# Mutating an antibody Fv against a ribonuclease P protein subunit

The target was a ribonuclease P protein subunit from Candidatus Parvarchaeota, or possibly one domain of it: MLIGKEVYIVDLNMKGKVVDETKNTLLLETEKGRKKVIKAGRKIIIYLNGKEIRIRGDELNLRPWEYAIR

The starting Fv was: VH: EVQLLESGGGVVQPGGSLRLSCAASGFTSDDIKMNWVRQAPGRGLEWVSAIVWFVGLTYYADSVKGRFTISRDNSKNTLYLQMNSLRAEDTAVYYCAKDEHDRDSDNRAEIMLYWGQGTLVTVSS VL: DIVMTQSPLSLPVTPGEPASISCRSSQSLEYPFMWMQVDWYLQKPGQSPQLLIYLVDDRLSGVPDRFSGSGSGTDFTLKISRVEAEDVGVYYCMQALNGLYTFGQGTRLEIK

The two are predicted to dock like this:
């Protein structure tokens, strides 16, 4: 879903590209290697279509633009 | 200790150009976003432009879009604002401002925490 | 663009009295999927702006606790419980919904 997107995890001061995503985690490729991030409680900026999308990590799975809730 | 120092302001005729610089030093965290904010004499603050360095994304207020270009030179740790087709309404003190977080807080946010002292641009016939 | 409208634009206050500054956005800044960031700045005479409050109600470390923020939706407020002479200046709210920042027009706080 977010695979291939550039993100900034504000709470962790961590930037990288998403290489995998689970229900509860993101796996980021960073300059310091791969880092697993728990979504819950995070302020996340997604850089998509030339814009910043400022989303809470708790809400990543409930994106209405993708699908009905699964 | 983060320090920001603007330069390049001056008097220019309408239609002219100027390039502003902001020299940055003392950075200890990642550079995510840097901004230009201006303030016309006796007026309020107006955000002008920002750059998100690691994704190469630039933003502009509608009032300057197509006339101003923000850029950064990492080798010199310097932020630039190229201002073309200047108008009288561009007369202002121009600040550079760096997003950072409150290191003494558990609830982090990217906030315009560090500001330079500003450089004056006057567009006058 | 999101417009931030401040009220009042001029605020004379007697030292020791409370002050309240309102900021209203042209659209809701409260979305179920997003965090809400509204920040407050003070510009003292002859100085660059300085941050006071971020994320609506979080006080920057080192800012006196007489400053507080609140709000939701379209309505946001900065309160000063007891105004001191050093609080003189212009107060700005700012929103950061889409990474495009917009300031209110400013509220000038003066001592009567």
């Amino acid at each position: 879903m977010l695979i291939g997107k550039e993100v900034y995890i504000v709470d962790l001061n961590m930037k990288g590209k998403v290489v995998d995503e689970t229900k509860n985690t993101l796996l980021l490729e960073t300059e310091k290697g791969r880092k697993k991030v728990i979504k819950a409680g995070r302020k996340i900026i997604i850089y998509l279509n030339g814009k910043e999308i400022r989303i809470r990590g708790d809400e990543l799975n409930l994106r209405p633009w993708e699908y009905a809730i699964r | 200790e983060v320090q920001l120092l603007e330069s390049g302001g001056g008097v220019v005729q309408p239609g002219g150009s100027l390039r502003l610089s902001c020299a940055a030093s003392g950075f200890t965290s990642d550079d995510i976003k840097m901004n230009w904010v201006r303030q016309a004499p006796g007026r309020g603050l107006e955000w002008v432009s920002a750059i998100v360095w690691f994704v190469g994304l630039t933003y502009y207020a509608d009032s300057v879009k197509g006339r101003f270009t923000i850029s950064r030179d990492n080798s010199k740790n310097t932020l630039y604002l190229q201002m073309n087709s200047l108008r009288a309404e561009d007369t202002a003190v121009y600040y550079c401002a760096k997003d950072e977080h409150d290191r003494d807080s558990d609830n982090r946010a990217e906030i315009m925490l560090y500001w330079g002292q500003g450089t004056l641009v006057t567009v006058s016939s | 663009d999101i417009v931030m409208t401040q009220s009042p634009l001029s605020l004379p206050v007697t030292p020791g009295e409370p002050a309240s500054i309102s900021c209203r956005s042209s659209q809701s800044l409260e979305y179920p999927f997003m965090w809400m960031q509204v920040d407050w700045y003070l510009q003292k005479p002859g100085q660059s702006p300085q941050l006071l409050i971020y994320l609506v109600d979080d006080r920057l470390s080192g800012v006196p606790d007489r400053f507080s923020g609140s709000g939701s939706g379209t309505d946001f407020t900065l309160k000063i419980s007891r105004v001191e002479a050093e609080d003189v200046g212009v107060y700005y709210c700012m929103q950061a919904l889409n990474g495009l920042y917009t300031f209110g027009q400013g509220t000038r706080l003066e001592i009567k």

The site consisted largely of target strands, where aromatic Tyr8 and Tyr47 lay among charged Lys15, Lys43, Glu52, Arg54 and Arg56. VH covered the tyrosines, while VL lay along the two arginines.

Numbering is sequential along each chain. Every effect on binding described here came from computation rather than experiment. Each variant was built on and compared with the template, the best design so far.

## VH S29Y/V52T and VL G99I

This variant heavily underperformed in silico and yielded no reliable pose. Previously, VH Val52 had packed on target Tyr47, while VH Ser29 and VL Gly99 only grazed the target. The contacts did not single out a cause.

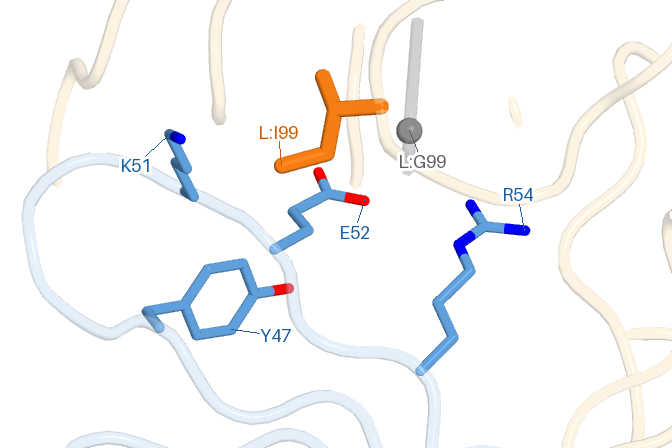
VL G99I overlaid on the template pose near target Tyr47, Lys51, Glu52 and Arg54 (old residue gray, new orange, target blue). Only one of the repeated predictions is pictured each time, with dashes for its possible hydrogen bonds; only those that persist from model to model count as bonds in the text.

## VH R108P/E110L and VL F33Y

These mutations outperformed the start in silico and were carried forward. In CDR-H3, Pro108 kept the backbone hydrogen bond to target Lys43, and Leu110 packed on target Tyr8 without glutamate's hydrogen bond. VL Tyr33 retained the backbone bond to target Arg56. Proline may have stiffened the loop, and leucine suits an aromatic face, but neither effect was isolated.

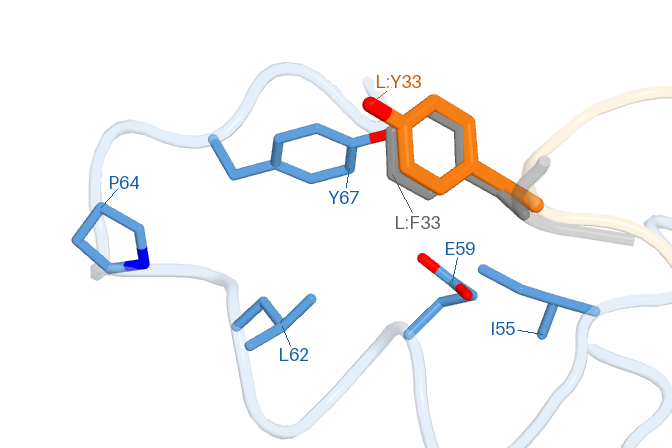
VL F33Y beside target Ile55, Glu59, Leu62 and Pro64.

## VH V55A/H101P

V55A/H101P ran about level with the template in silico and was not kept. VH Ala55 still touched target Glu6 and Tyr47, and VH Pro101 took over histidine's packing on target Asn13.

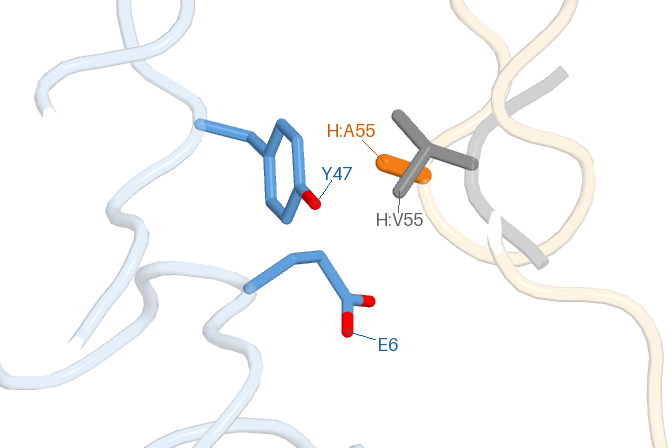
VH V55A beside target Glu6 and Tyr47.

## VH F54L/P108I

This pair underperformed badly in silico, leaving the pose uncertain. Phe54 in CDR-H2 had rested on target Val7, Lys15 and Tyr47. Leucine may have covered that patch poorly, although replacing VH Pro108 could also have mattered.

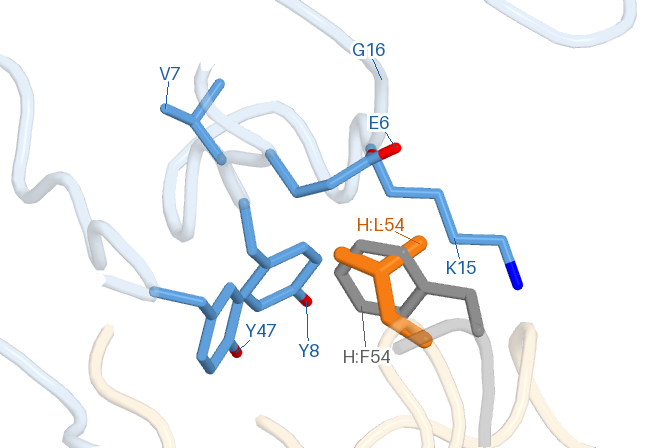
VH F54L near target Val7, Tyr8, Lys15 and Tyr47.

## VH D31N and VL L55I

In silico, these mutations made little difference, so the template stayed. VH Asn31 lost a marginal contact with target Lys15, while VL Ile55 packed on target Lys43, which leucine had only brushed.

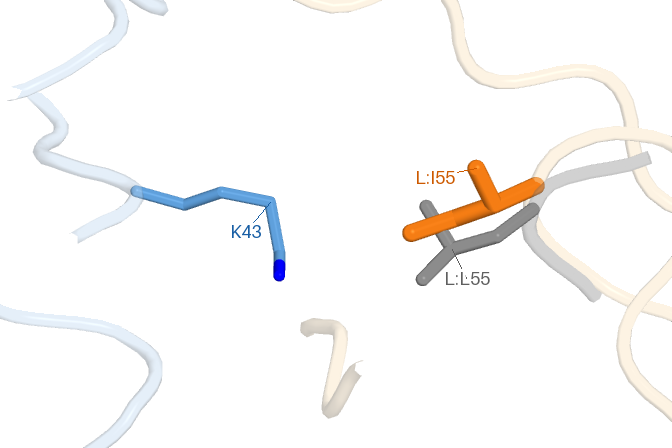
VL L55I beside target Lys43.

## VH V52I/H101S

V52I/H101S underperformed by a wide margin in silico. VH Ile52 still met target Tyr47, but VH Ser101 lost histidine's packing on target Asn13. Serine may have been too short, or isoleucine too bulky.

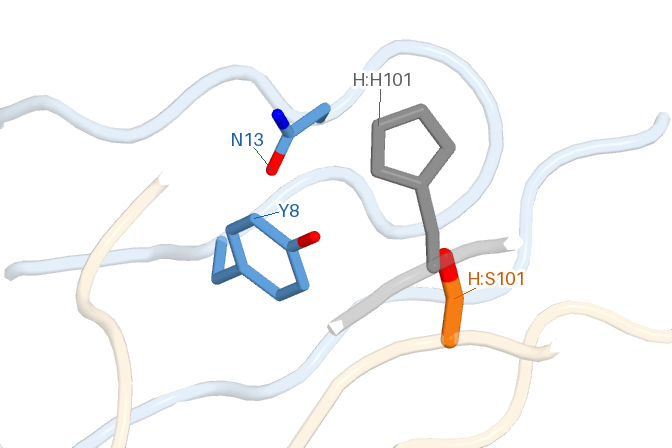
VH H101S near target Tyr8 and Asn13.

## VH V55A and VL N98D

This variant outperformed the template in silico and replaced it. VH Ala55 preserved valine's contacts. In CDR-L3, where Asn98 had hardly reached the target, Asp98 packed on target Lys51 and made a backbone hydrogen bond with target Glu52. An acid near lysine is plausibly favorable, but neither mutation was tested alone.

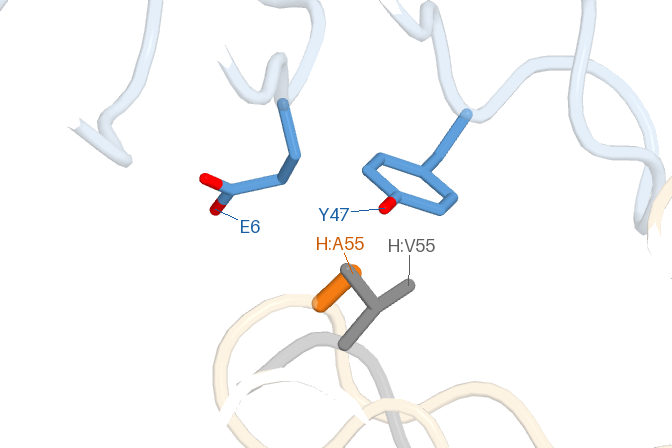
VH V55A with target Glu6 and Tyr47.

## VH K33R/D104G

K33R/D104G underperformed in silico. Arg33 in CDR-H1 kept the salt bridge to target Glu52 but lost lysine's packing there and approached target Arg54, possibly causing repulsion. VH position 104 made no stable contact in either form.

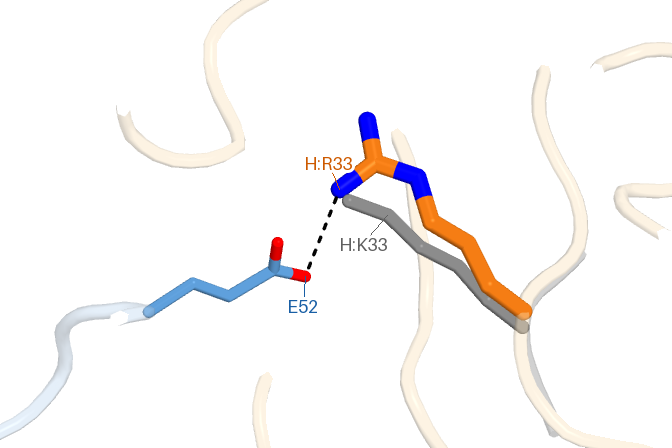
VH K33R beside target Glu52.

## VH L57T and VL D98E

The variant strongly underperformed in silico, with no dependable pose. VH Leu57 had packed on target Tyr47, and VL Asp98 on target Lys51. A smaller, polar threonine or a longer acid could have disturbed these fits.

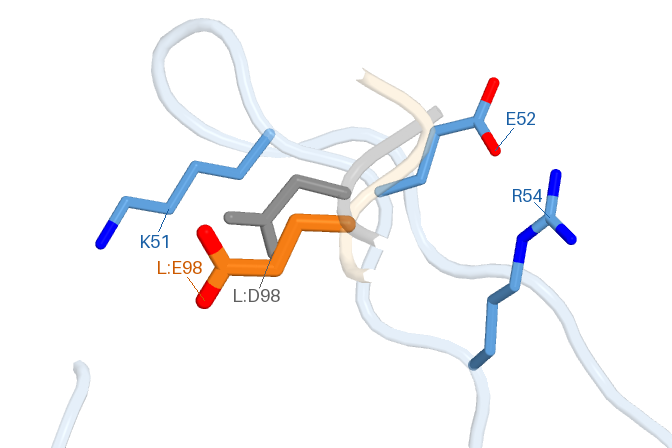
VL D98E near target Lys51, Glu52 and Arg54.

## VH W53E/I111V

W53E/I111V outperformed in silico and became the template. Neither position steadily touched the target before or after, so direct contacts did not explain the gain. Elsewhere, VH Leu57 gained packing on target Gly50 and VL Tyr33 on target Trp65, suggesting an indirect adjustment.

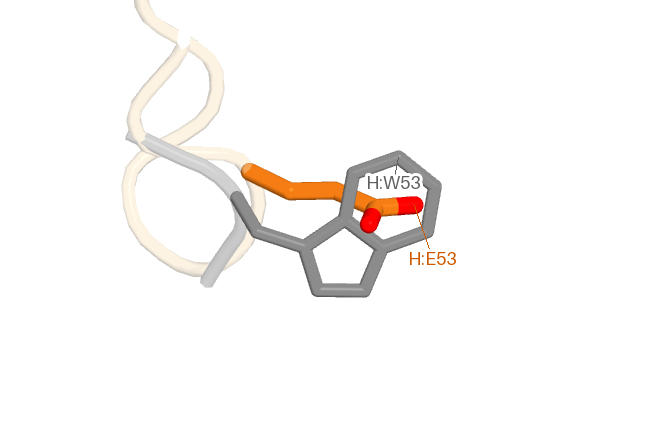
VH W53E, with no target residue close enough to draw.

## VH I32L/Y59N/R103H

Together, these mutations underperformed severely in silico. VH Leu32 kept contact with target Tyr8 but lost target Lys15, as did the neighboring VH Asp30 and Asp31. VH Asn59 exchanged packing on target Glu52 for a hydrogen bond to target Gly50, and VH His103 lost a faint contact. The new bond apparently could not offset the losses.

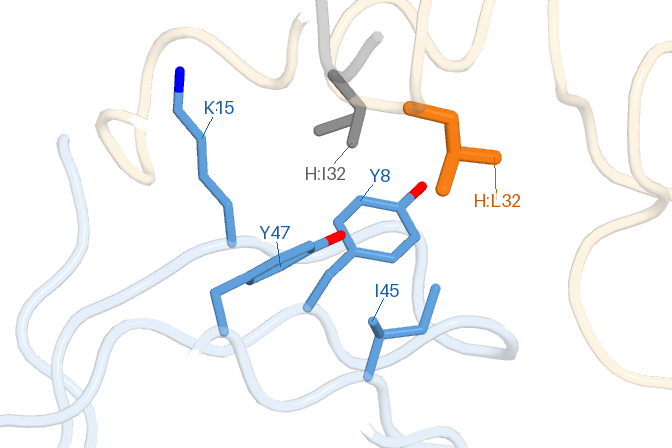
VH I32L near target Tyr8, Lys15, Ile45 and Tyr47.

## VH P108A/L110I

This CDR-H3 pair greatly underperformed in silico and could not be placed reliably. VH Pro108 had bonded to target Lys43 through its backbone, and VH Leu110 had packed on target Tyr8. Added flexibility or altered branching may have reshaped the loop.

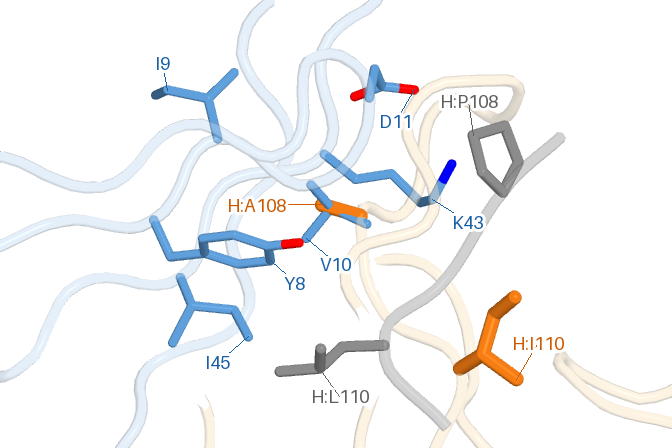
VH P108A/L110I overlaid on the template pose near target Tyr8, Val10, Asp11 and Lys43.

## VL Y33D/G99Y

Y33D/G99Y fell far below the template in silico, without a credible pose. VL Tyr33 had spanned target Ile55, Glu59, Pro64, Trp65 and Ala68, a mostly nonpolar patch with one acid that probably disfavored aspartate. Tyrosine may also have crowded the space at VL Gly99.

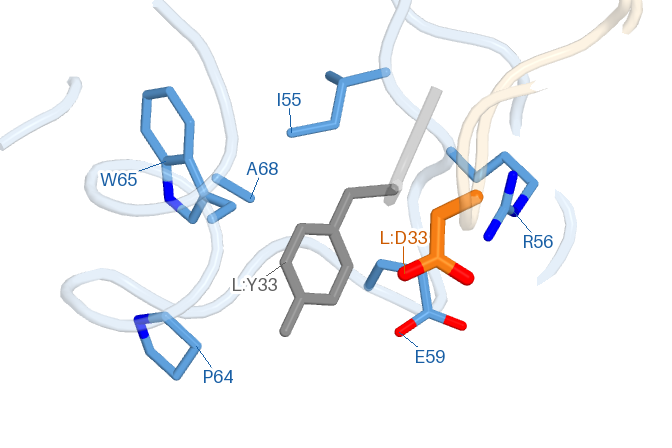
VL Y33D overlaid on the template pose near target Ile55, Glu59, Pro64 and Trp65.

## VH D30E/P108I/L110I

In silico, this combination underperformed sharply. VH Glu30 gained a salt bridge to target Lys15, and both isoleucines added packing on target Val10. However, VL Asp98 lost its backbone bond to target Glu52 and VH Lys33 neared target Arg54, perhaps outweighing the local gains.

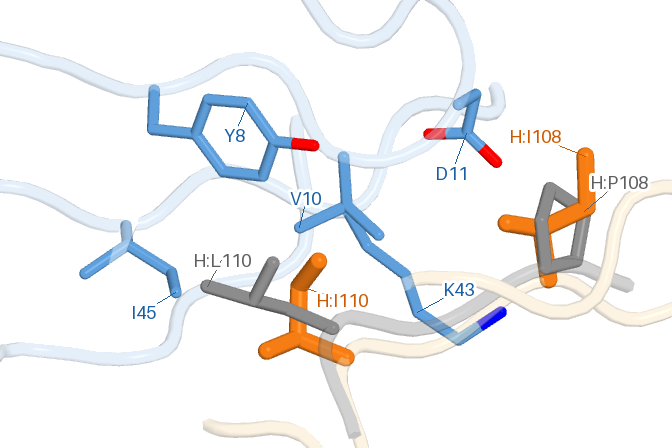
VH P108I/L110I near target Tyr8, Val10, Asp11 and Lys43.

## VH Y59S and VL G99A

This variant underperformed drastically in silico, and its pose was unresolved. Serine removed the VH ring that had packed on target Glu52. VL Gly99 may have tolerated no side chain, since every variant replacing it fared similarly, though always with other mutations.

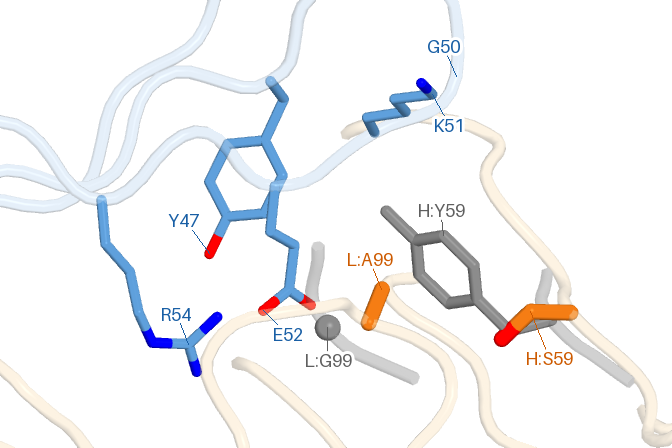
VH Y59S and VL G99A overlaid on the template pose near target Gly50, Lys51, Glu52 and Arg54.

## VH D31Y/I32L

D31Y/I32L underperformed the template in silico. VH Tyr31 reached target Tyr8 and Tyr47 but gave up the backbone bond to target Lys15, which VH Leu32 only skimmed. Aromatic contacts seemingly did not compensate for loosening CDR-H1 from that lysine.

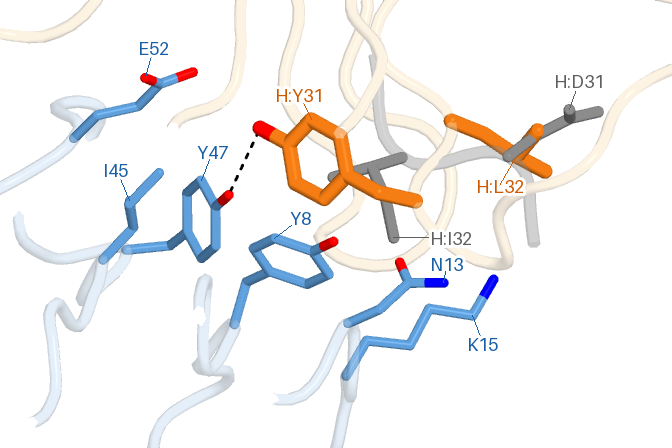
VH D31Y/I32L near target Tyr8, Lys15 and Tyr47.

## VH H101N/N107Y

This pair also underperformed in silico. VH Asn101 still packed on target Asn13 but lacked histidine's hydrogen bond to the target Val10 backbone. VH positions 107 and 108 both lost their bonds to target Lys43, probably leaving CDR-H3 less well anchored.

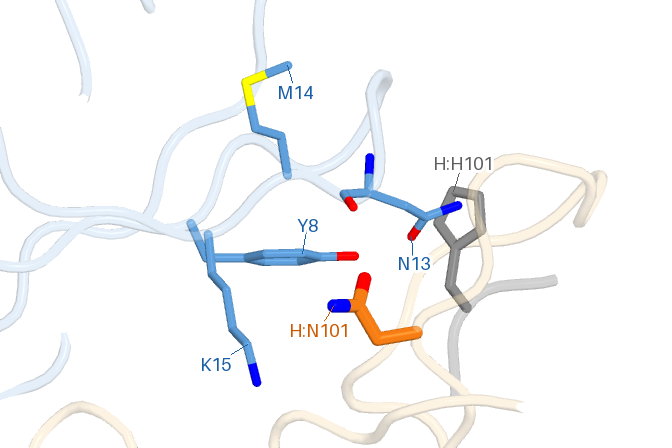
VH H101N, with the template overlaid on the new pose, near target Tyr8, Asn13, Met14 and Lys15.

## The final design and what the target favored

The best design carried VH W53E/V55A/R108P/E110L/I111V and VL F33Y/N98D: VH: EVQLLESGGGVVQPGGSLRLSCAASGFTSDDIKMNWVRQAPGRGLEWVSAIVEFAGLTYYADSVKGRFTISRDNSKNTLYLQMNSLRAEDTAVYYCAKDEHDRDSDNPALVMLYWGQGTLVTVSS VL: DIVMTQSPLSLPVTPGEPASISCRSSQSLEYPYMWMQVDWYLQKPGQSPQLLIYLVDDRLSGVPDRFSGSGSGTDFTLKISRVEAEDVGVYYCMQALDGLYTFGQGTRLEIK

It far outperformed the start in silico, with moderate confidence in its predicted interface.

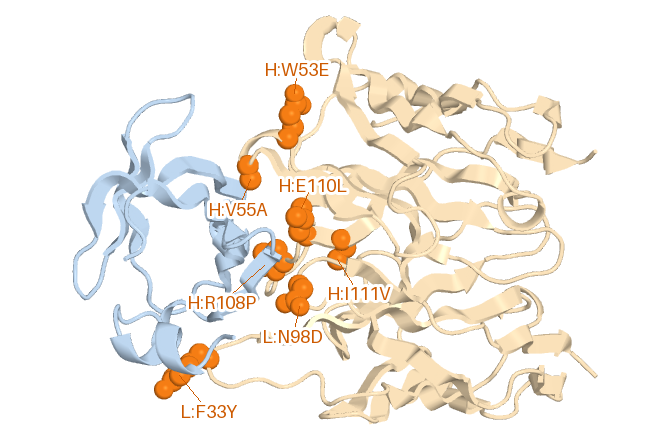
The final complex, with the target pale blue, the binder pale orange and side chains differing from the start as orange spheres.

The predictions favored nonpolar cover for the target's tyrosines: VH Ile32 and Leu110 on target Tyr8, and VH Val52, Phe54 and Leu57 on target Tyr47, with alanine sufficient at VH 55. They also favored large aromatics at VL 33 and 35, packing around target Ile55 while their backbones paired with target Arg56 and Arg54.

The preferred polar anchors were VH Lys33 and the VL Asp98 backbone at target Glu52, the VH Asp31 backbone at target Lys15, VH His101 at target Val10, and VH Asn107 and the Pro108 backbone at target Lys43.

Because mutations came in groups, the cautions remain inferences. The predictions disfavored replacing VL Gly99 or VH Pro108, removing interface aromatics, bringing positive charge toward target Arg54, and trading the polar anchors for extra packing.